# Antibody designs against a bacterial mycobilin-producing heme oxygenase

Target sequence: MIVVHTRLPIKEEFQEQFLKHLQKRSHDELSAMEGFEGISILKPLTVPHMLPNNTFVIETKWKDLESFLGYTRSEAFKKSHENLPPQEWFAGAASVEVFEA

Starting antibody Fv: VH: DVQLQESGPSLVKPSQTLSLTCSVTGDSNTFDNLSWIRKFPGNRLEYMGYVFFGNLAFYNPSLKSRISITRDTSKNQYYLDLNSVTTEDTATYYCANGVIDYWGQGTLVTVSA VL: DIVLTQSPATLSVTPGNSVSLSCRASQSVRKNLHWYQQKSHESPRLLIKYASTLESGIPSRFRGRGRGTRFRLSINSVETEDFGMYFCQQDKSSVITFGGGTKLEIK

Folding the sequences together gives this model.
């Protein structure tokens, strides 16, 4: 199983708007992709006496690497990455990490 | 409409790095993948790889040790670097979008001593 | 790698006649096979996606059929602008591959 983390650092003042933006997005096209196994939105949590955390993580799960790579070449991928949030909402660069589980 | 245009040197010496740029115009607000594809003399096409999410790339295994595909989002430009070229890398190089439904005009690169 | 074998390598035809081009995959690509046209001094042009779906703006005389390992591109009543190279391409695998091409030329 392949787990993909899309890491999105968001300025504190925009985090509630960003969460609403993520929650209202449909993932019907994503759910129809071959080998798709799930999606989760991980909201940053600030814990006292730990370093501040401003990073949302969109976690997607896939049967195998080929399934994930097939998605990245698809119209569904292109469509789901249209209308990005304003650049001013971001506290830093977005990044992507890929894991085997 | 999106337009793709390749640019870079037309002649490269063996053992050097071939560096090409793909400039994208017409749709600056879409996060899309970009592919590099080359056509050898004799009409053989080879898919080289693509960059996605702006910083993660997948490469044809035959090129993996020599190839790098990157993006500069501030300039809406994508780059191909191919290291240690030989005369067998002589080809017309194309960039194309993620679903490969439109292509740049192509640029011929000759590798010759 | 998935090998795509196109046949014939060259096909000579008089305008007005119909032709059929073949693409065979070394293993199943299901419907993940696409057809491109490339005329002299032009970039490739997508004709058919997912084996049988005609791309917008492509004349209806082009048709794609097939699934699995055997695919065909048909051109009904070939026109003079149709001469050139035709390539199939699969993206079932992350190692995307193209066929060797069929040259369609005037007889």
């Amino acid at each position: 199983m392949i787990v993909v983390h899309t890491r999105l650092p968001i300025k504190e003042e925009f985090q509630e708007q960003f969460l609403k933006h993520l929650q209202k997005r449909s993932h019907d096209e994503l759910s129809a992709m071959e080998g798709f196994e799930g999606i989760s939105i991980l909201k940053p949590l600030t814990v006292p006496h730990m370093l501040p955390n401003n990073t949302f993580v969109i976690e997607t799960k896939w049967k195998d690497l080929e399934s994930f790579l097939g998605y990245t070449r698809s119209e569904a991928f292109k469509k789901s990455h249209e209308n990005l949030p304003p650049q001013e909402w971001f506290a830093g660069a977005a990044s992507v990490e890929v894991f085997e589980a | 409409d999106v337009q793709l245009q390749e640019s870079g040197p037309s002649l490269v010496k063996p053992s050097q790095t071939l560096s090409l740029t793909c400039s994208v115009t017409g749709d600056s607000n879409t996060f899309d993948n970009l592919s590099w594809i080359r056509k050898f003399p004799g009409n053989r096409l080879e898919y080289m790889g693509y960059v996605f999410f702006g910083n993660l790339a997948f490469y044809n295994p035959s090129l993996k040790s020599r190839i790098s595909i990157t993006r500069d989002t501030s300039k809406n430009q994508y780059y191909l670097d191919l290291n240690s070229v030989t005369t067998e890398d002589t080809a017309t190089y194309y960039c194309a979008n993620g679903v490969i439904d439109y292509w740049g005009q192509g640029t011929l690169v000759t590798v010759s001593a | 790698d998935i090998v795509l074998t196109q046949s014939p390598a060259t096909l000579s035809v008089t305008p007005g006649n119909s032709v059929s081009l073949s693409c065979r995959a070394s293993q199943s690509v299901r419907k993940n096979l696409h057809w491109y046209q490339q005329k002299s001094h032009e970039s490739p042009r997508l004709l058919i996606k997912y084996a049988s779906t005609l791309e917008s703006g492509i004349p209806s005389r082009f048709r794609g059929r097939g699934r699995g390992t055997r695919f065909r591109l048909s051109i009904n009543s070939v026109e003079t602008e149709d001469f050139g190279m035709y390539f199939c391409q699969q993206d079932k695998s992350s190692v995307i591959t193209f066929g060797g091409g069929t040259k369609l030329e005037i007889k």

The site on the heme oxygenase spans a helical stretch from E66 to H81, strand residues including L8 and V96, and loop residues including E34, L84 and A94. Numbering is sequential along each chain, not by an antibody scheme. All structures and binding changes come from computational prediction, and none is measured in the lab. Each design is made from, and compared with, the best so far, called the template.

## The light-chain CDR3 and heavy-chain CDR2

Design 1 changes light-chain S to Y at position 93 and S to W at position 94. S93 grazes target E66 and R73, while S94 hydrogen-bonds to E66 and rests against L69. The pair is expected to hurt. Y93 adds no firm contact, and W94 keeps the backbone bond to E66 but loses the side-chain bond, suggesting that this carboxylate prefers a small hydroxyl partner.

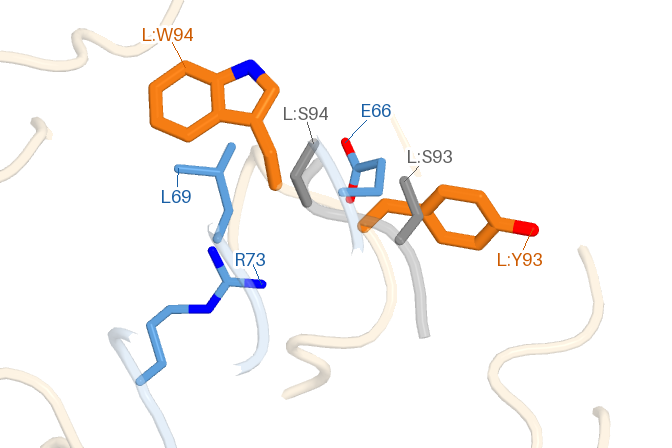
Light-chain S to Y at position 93 and S to W at position 94 near target E66, L69 and R73, with old side chains gray, new ones orange and target residues blue. The close-ups each come from a single predicted structure, whose polar contacts are dashed; the description keeps to bonds found in a majority of the models.

Design 2 makes heavy-chain F to Y at position 53 and D to R at position 101. F53 lies against target F68, F77 and V96, and D101 is near the like-charged E75. Predicted binding is about the same, so the template stays. Y53 exchanges target F68 for H81, and R101 sits near K78, apparently trading one repulsion for another.

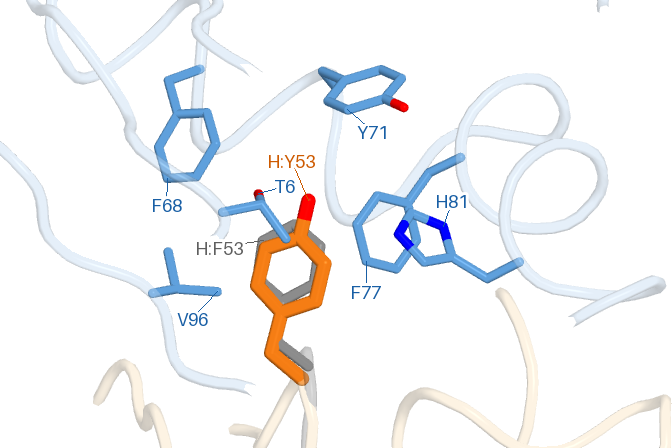
Heavy-chain F to Y at position 53, with target F68, F77, H81 and V96.

Design 3 combines heavy-chain F to I at position 52 with light-chain K to R at position 92. F52 touches target F68, L69 and T72, and K92 forms a salt bridge with E34. This design is predicted to bind better and becomes the template. R92 keeps the bridge, while I52 settles against target T72 and F77. A compact hydrophobic side chain may fit this helix face better, though either change could be responsible.

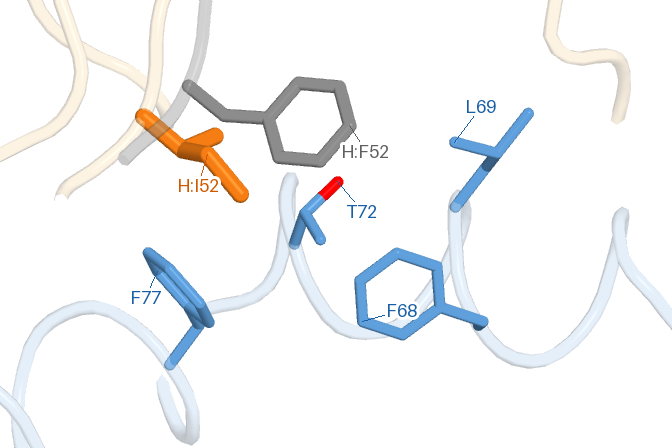
Heavy-chain F to I at position 52, with target F68, L69, T72 and F77.

Design 4 changes heavy-chain T to H at position 30, which skims target E82, and I to Q at position 52, which contacts T72 and F77. The modelled interaction gets weaker. H30 finds no steady partner and Q52 makes only glancing contacts, probably because an amide suits the largely nonpolar surface poorly.

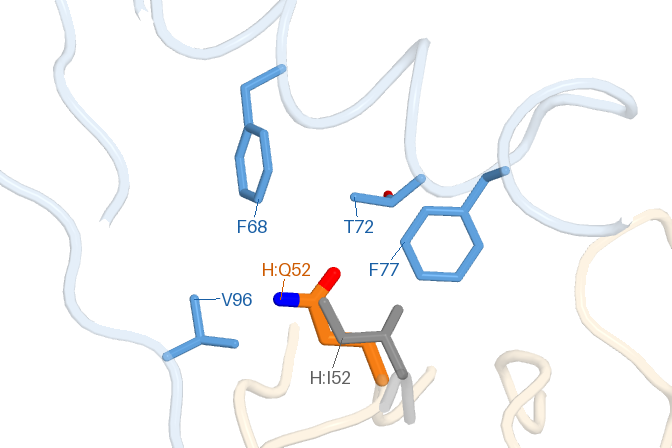
Heavy-chain I to Q at position 52, with target F68, T72, F77 and V96.

Design 5 introduces heavy-chain F to K at position 53 and G to H at position 54. In this template F53 nestles among target T6, L8, H81, L84 and A94, and G54 brushes the A94–V96 segment. It is expected to be a weaker binder. K53 hydrogen-bonds to target H81 and H54 to the A94 backbone, but these bonds seem not to repay the lost packing against T6, L8 and L84.

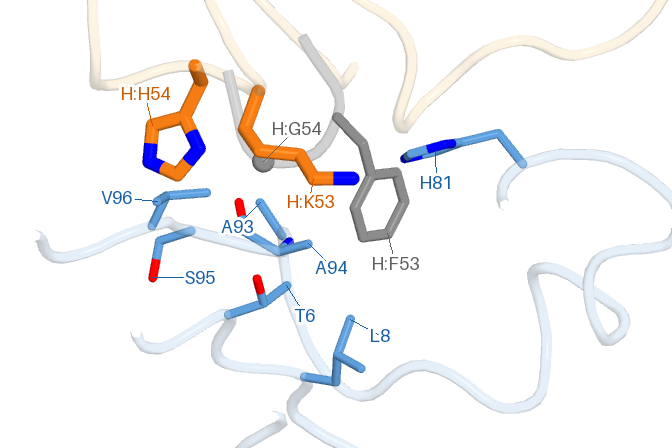
Heavy-chain F to K at position 53 and G to H at position 54, with target L8, H81, A94 and V96.

## The heavy-chain loops along the target helices

Design 6 has the heavy-chain changes F to Y at position 31, N to S at position 33, Y to F at position 50 and F to L at position 58. F31 touches target L84 and F58 touches L69, while N33 and Y50 both hydrogen-bond to T72. The set is predicted to bind worse. Y31 gains target F90 and A94, and L58 keeps L69, but S33 and F50 give up the bonds to T72, the likeliest cost.

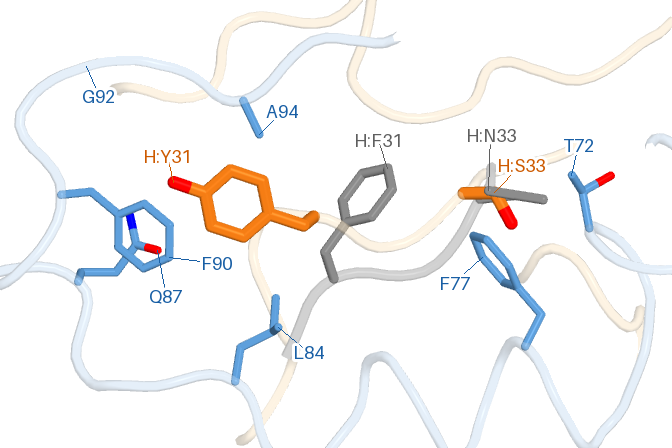
Heavy-chain F to Y at position 31 and N to S at position 33 near target T72, F77 and L84, with the old binder overlaid on the new pose.

Design 7 joins heavy-chain F to R at position 58 and D to N at position 101 with light-chain D to N at position 91 and R to F at position 92. F58 covers target L69, D101 now bridges to K78, D91 makes a backbone bond to R73, and R92 bridges to E34. The modelled interaction gets much weaker. The antibody cannot be placed reliably, so its new contacts are unknown. Removing the salt-bridging charges and putting arginine beside a leucine could both contribute.

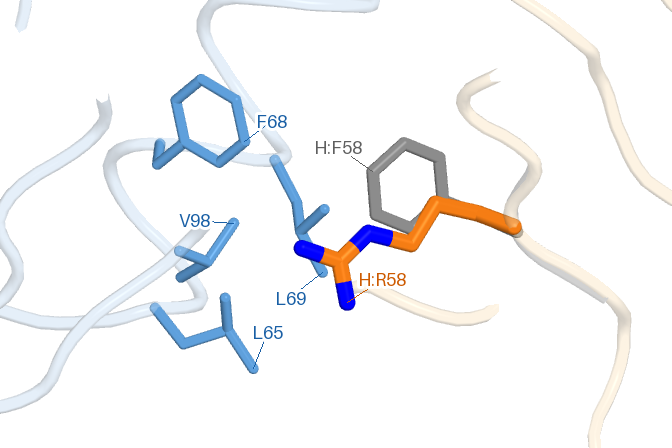
Heavy-chain F to R at position 58 near target F68 and L69, overlaid on the template's pose.

Design 8 makes heavy-chain F to Y at position 53, in the pocket by target L8 and H81, and G to E at position 54, at the edge of A94–V96. No real change in binding is predicted, and the template stays. Y53 hydrogen-bonds to target H81 and retains T6 and A94, while E54 makes little contact. The pocket appears to accept either aromatic ring.

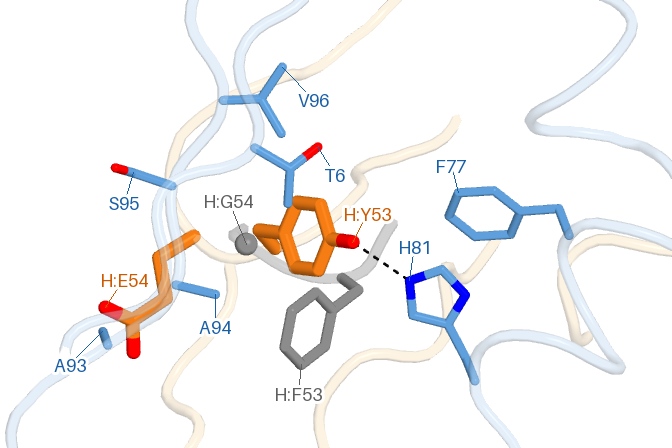
Heavy-chain F to Y at position 53 and G to E at position 54, with target T6, H81, A94 and V96.

Design 9 changes heavy-chain N to F at position 29 and V to P at position 99. N29 shares a backbone hydrogen bond with target L84, and V99 leans on E75 and K78. These changes are expected to hurt. F29 has no stable contact, P99 keeps only K78, and heavy-chain I52 and F53 lose target F77 and L8, respectively. Altered loop shapes may be the cause.

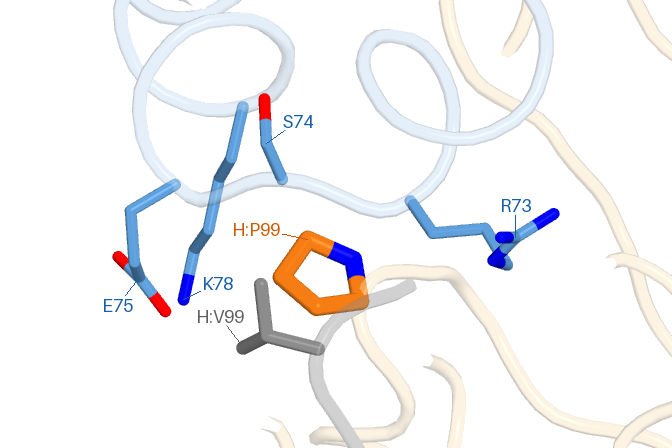
Heavy-chain V to P at position 99, with target E75 and K78.

Design 10 carries heavy-chain F to Y at position 31, D to G at position 32, F to R at position 58 and D to R at position 101. F31 contacts target L84, F58 contacts L69, and both aspartates meet K78. It is expected to be a far weaker binder. No dependable binding arrangement emerges. As in design 7, R58 coincides with loss of D101, so their effects cannot be separated, but removing both acids beside a lysine is plausibly costly.

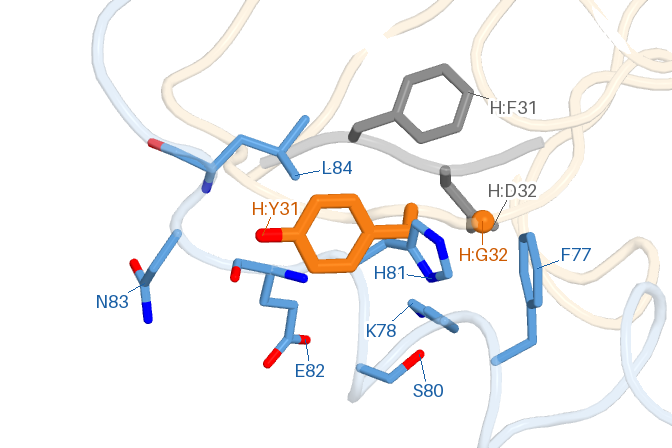
Heavy-chain F to Y at position 31 and D to G at position 32 near target K78, H81 and L84, overlaid on the template's pose.

Design 11 combines heavy-chain T to R at position 30, F to W at position 31 and V to L at position 99 with light-chain R to K at position 30. Heavy-chain T30 grazes target E82, F31 touches L84, and V99 touches E75 and K78; light-chain R30 bridges to E34. The modelled interaction gets stronger, and this becomes the template. Heavy-chain R30 bonds to the target P85 backbone, W31 spreads over H81, L84 and F90, and D32 gains a salt bridge to K78. L99 and light-chain K30 keep their predecessors' partners. Broader packing may help, but no change is tested alone.

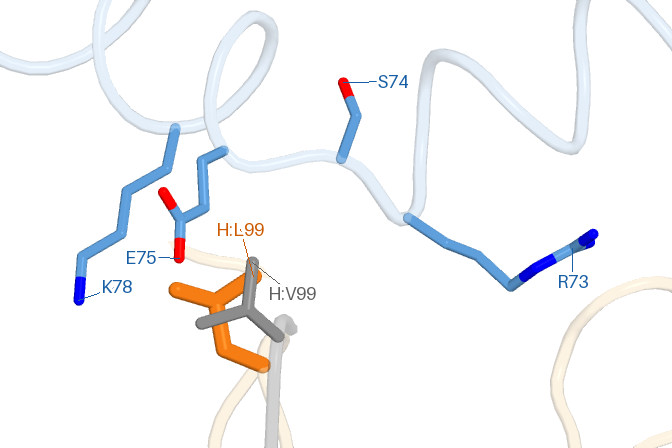
Heavy-chain V to L at position 99, with target R73, E75 and K78.

Design 12 pairs heavy-chain F to V at position 58, against target L69, with light-chain V to A at position 95, which has no steady target contact. The pair is expected to help and is carried forward. V58 keeps L69, and A95 stays clear of the target. Heavy-chain Y50 gains a hydrogen bond to target R73, L56 reaches F68, and the K78 bridge passes from D32 to D101. Smaller side chains may let the neighboring loops seat better.

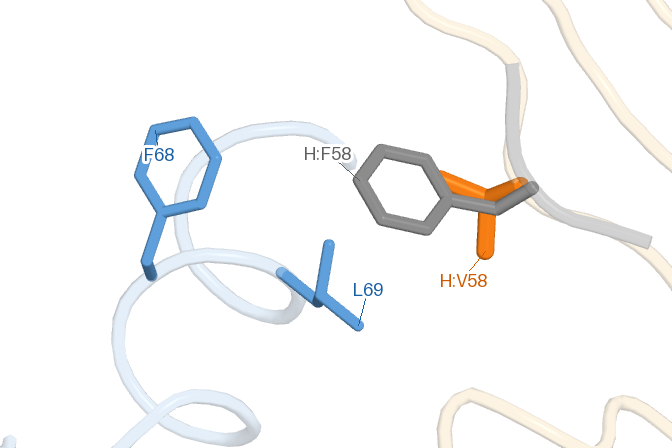
Heavy-chain F to V at position 58, with target F68 and L69.

## The rim and center of the site

Design 13 makes heavy-chain N to D at position 29 and light-chain K to L at position 49. N29 now only skirts target H81, E82 and L84, while K49, a framework residue, forms a salt bridge with E75. It is predicted to bind worse. L49 no longer engages the target, and D29 brings a negative charge near E82. Both look electrostatically unfavorable.

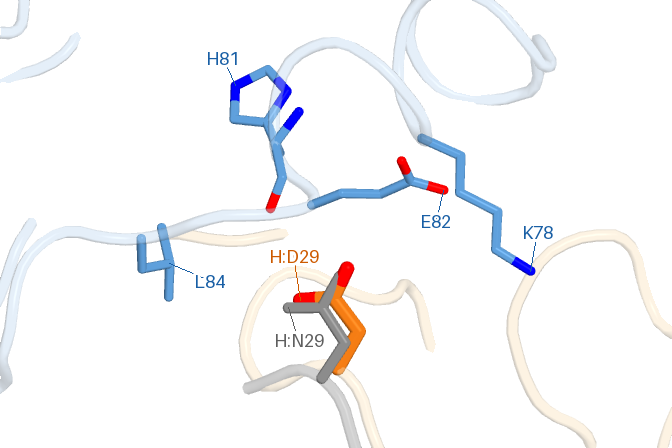
Heavy-chain N to D at position 29, with target H81, E82 and L84.

Design 14 has heavy-chain R to V at position 30, L to H at position 56 and L to I at position 99, plus light-chain I to M at position 96. In this template heavy-chain R30 has no lasting contact, L56 touches target F68 and V96, and both L99 and light-chain I96 lie against target R73. The result is predicted to bind much worse. V30 makes no steady contact, I99 and M96 keep R73, and H56 loses F68. A polar ring may suit that hydrophobic patch poorly, but the contacts do not explain so large a drop.

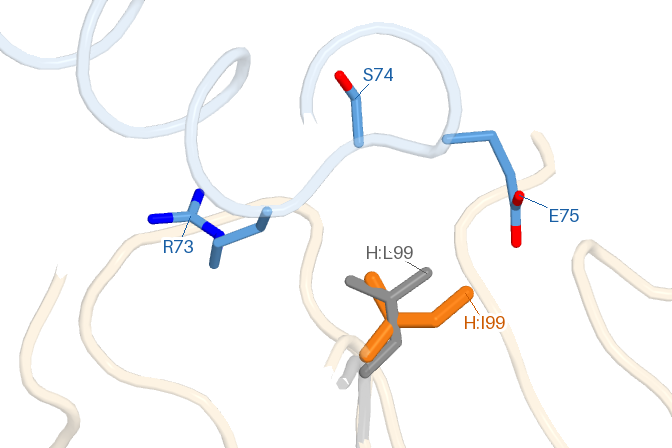
Heavy-chain L to I at position 99, with target R73, S74 and E75.

Design 15 changes heavy-chain R to Y at position 30, N to Q at position 33 and L to Y at position 99, along with light-chain Y to N at position 50. Heavy-chain R30 lacks a steady partner, N33 meets target T72 and F77, and L99 meets R73; light-chain Y50 lies against E75. A weaker binder is expected. Y30 reaches target A94 and Q33 keeps the T72 backbone bond, but Q33 loses F77, Y99 moves to K78, and N50 only grazes E75. Looser packing along the helices probably outweighs the gain.

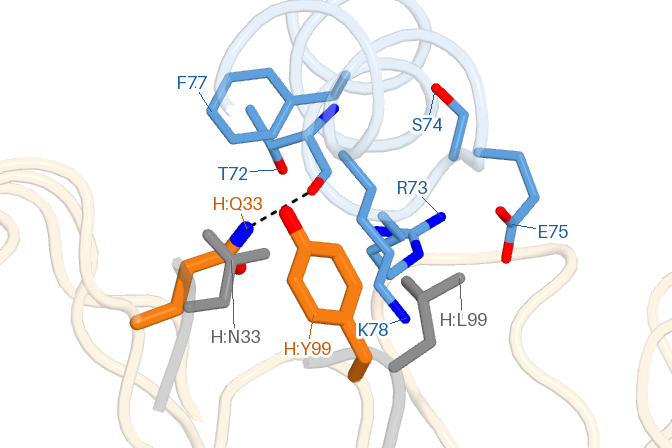
Heavy-chain N to Q at position 33 and L to Y at position 99, with target T72, R73, F77 and K78.

Design 16 makes heavy-chain I to L at position 52, against target T72 and F77, and I to L at position 100, which has no stable contact. The modelled interaction is essentially unchanged, and the template stays. L52 keeps T72 and swaps F77 for V96, while L100 remains unengaged. Position 52 seems to tolerate either aliphatic shape.

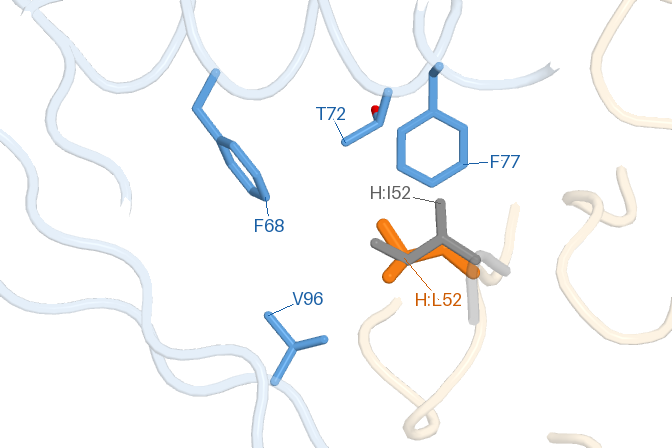
Heavy-chain I to L at position 52, with target T72, F77 and V96.

Design 17 combines heavy-chain F to S at position 53 with light-chain S to F at position 94. F53 contacts target L8, H81 and A94, and S94 bonds to E66 and touches L69. The combination is expected to hurt. Both new residues make only faint contact, suggesting that serine is too small for the pocket and phenylalanine cannot replace the hydrogen bonds to E66.

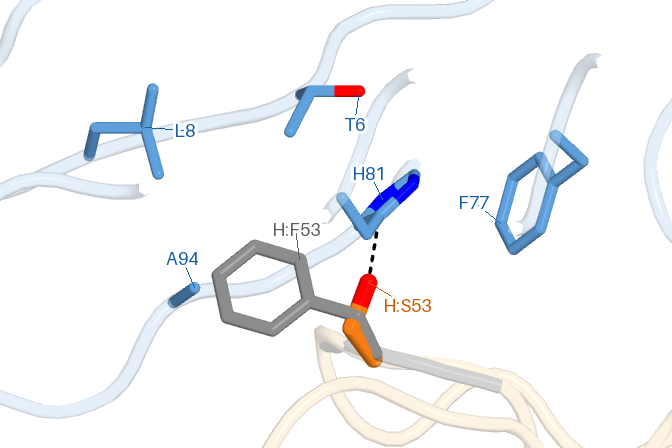
Heavy-chain F to S at position 53, with target L8, H81 and A94.

## What the target favors

Design 12 is the best overall, with a confidently modelled interface, and is predicted to bind far better than the start. It carries heavy-chain R30, W31, I52, V58 and L99, and light-chain K30, R92 and A95.

Final sequence: VH: DVQLQESGPSLVKPSQTLSLTCSVTGDSNRWDNLSWIRKFPGNRLEYMGYVIFGNLAVYNPSLKSRISITRDTSKNQYYLDLNSVTTEDTATYYCANGLIDYWGQGTLVTVSA VL: DIVLTQSPATLSVTPGNSVSLSCRASQSVKKNLHWYQQKSHESPRLLIKYASTLESGIPSRFRGRGRGTRFRLSINSVETEDFGMYFCQQDRSSAITFGGGTKLEIK

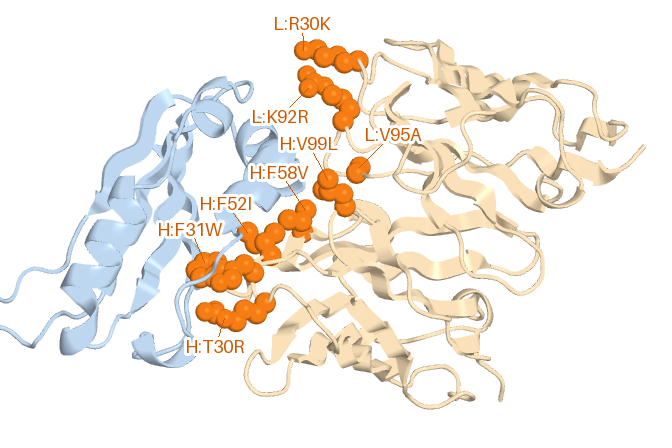
The final complex, with the target pale blue, the binder pale orange and side chains that differ from the start as orange spheres.

Because every design alters several residues, preferences at single positions are inferences. On the heavy chain, the predictions favor a hydrophobic center: isoleucine or leucine at position 52 against target T72, an aromatic ring at 53 near L8, H81 and A94, leucine at 56 against F68 and V96, valine at 58 against L69, and leucine at 99 beside R73.

Around this center they favor matched polar groups. Heavy-chain N33 and Y50 hydrogen-bond to target T72, and D101 pairs with K78. On the light chain, basic residues at 30 and 92 meet target E34, K49 meets E75, the D91 backbone bonds to R73, and the small S94 bonds to E66.

The predictions argue against glutamine at heavy-chain 52, lysine or serine at 53, histidine at 56 and arginine at 58, as well as bulky aromatics at light-chain 94 and removal of the charges that form the salt bridges.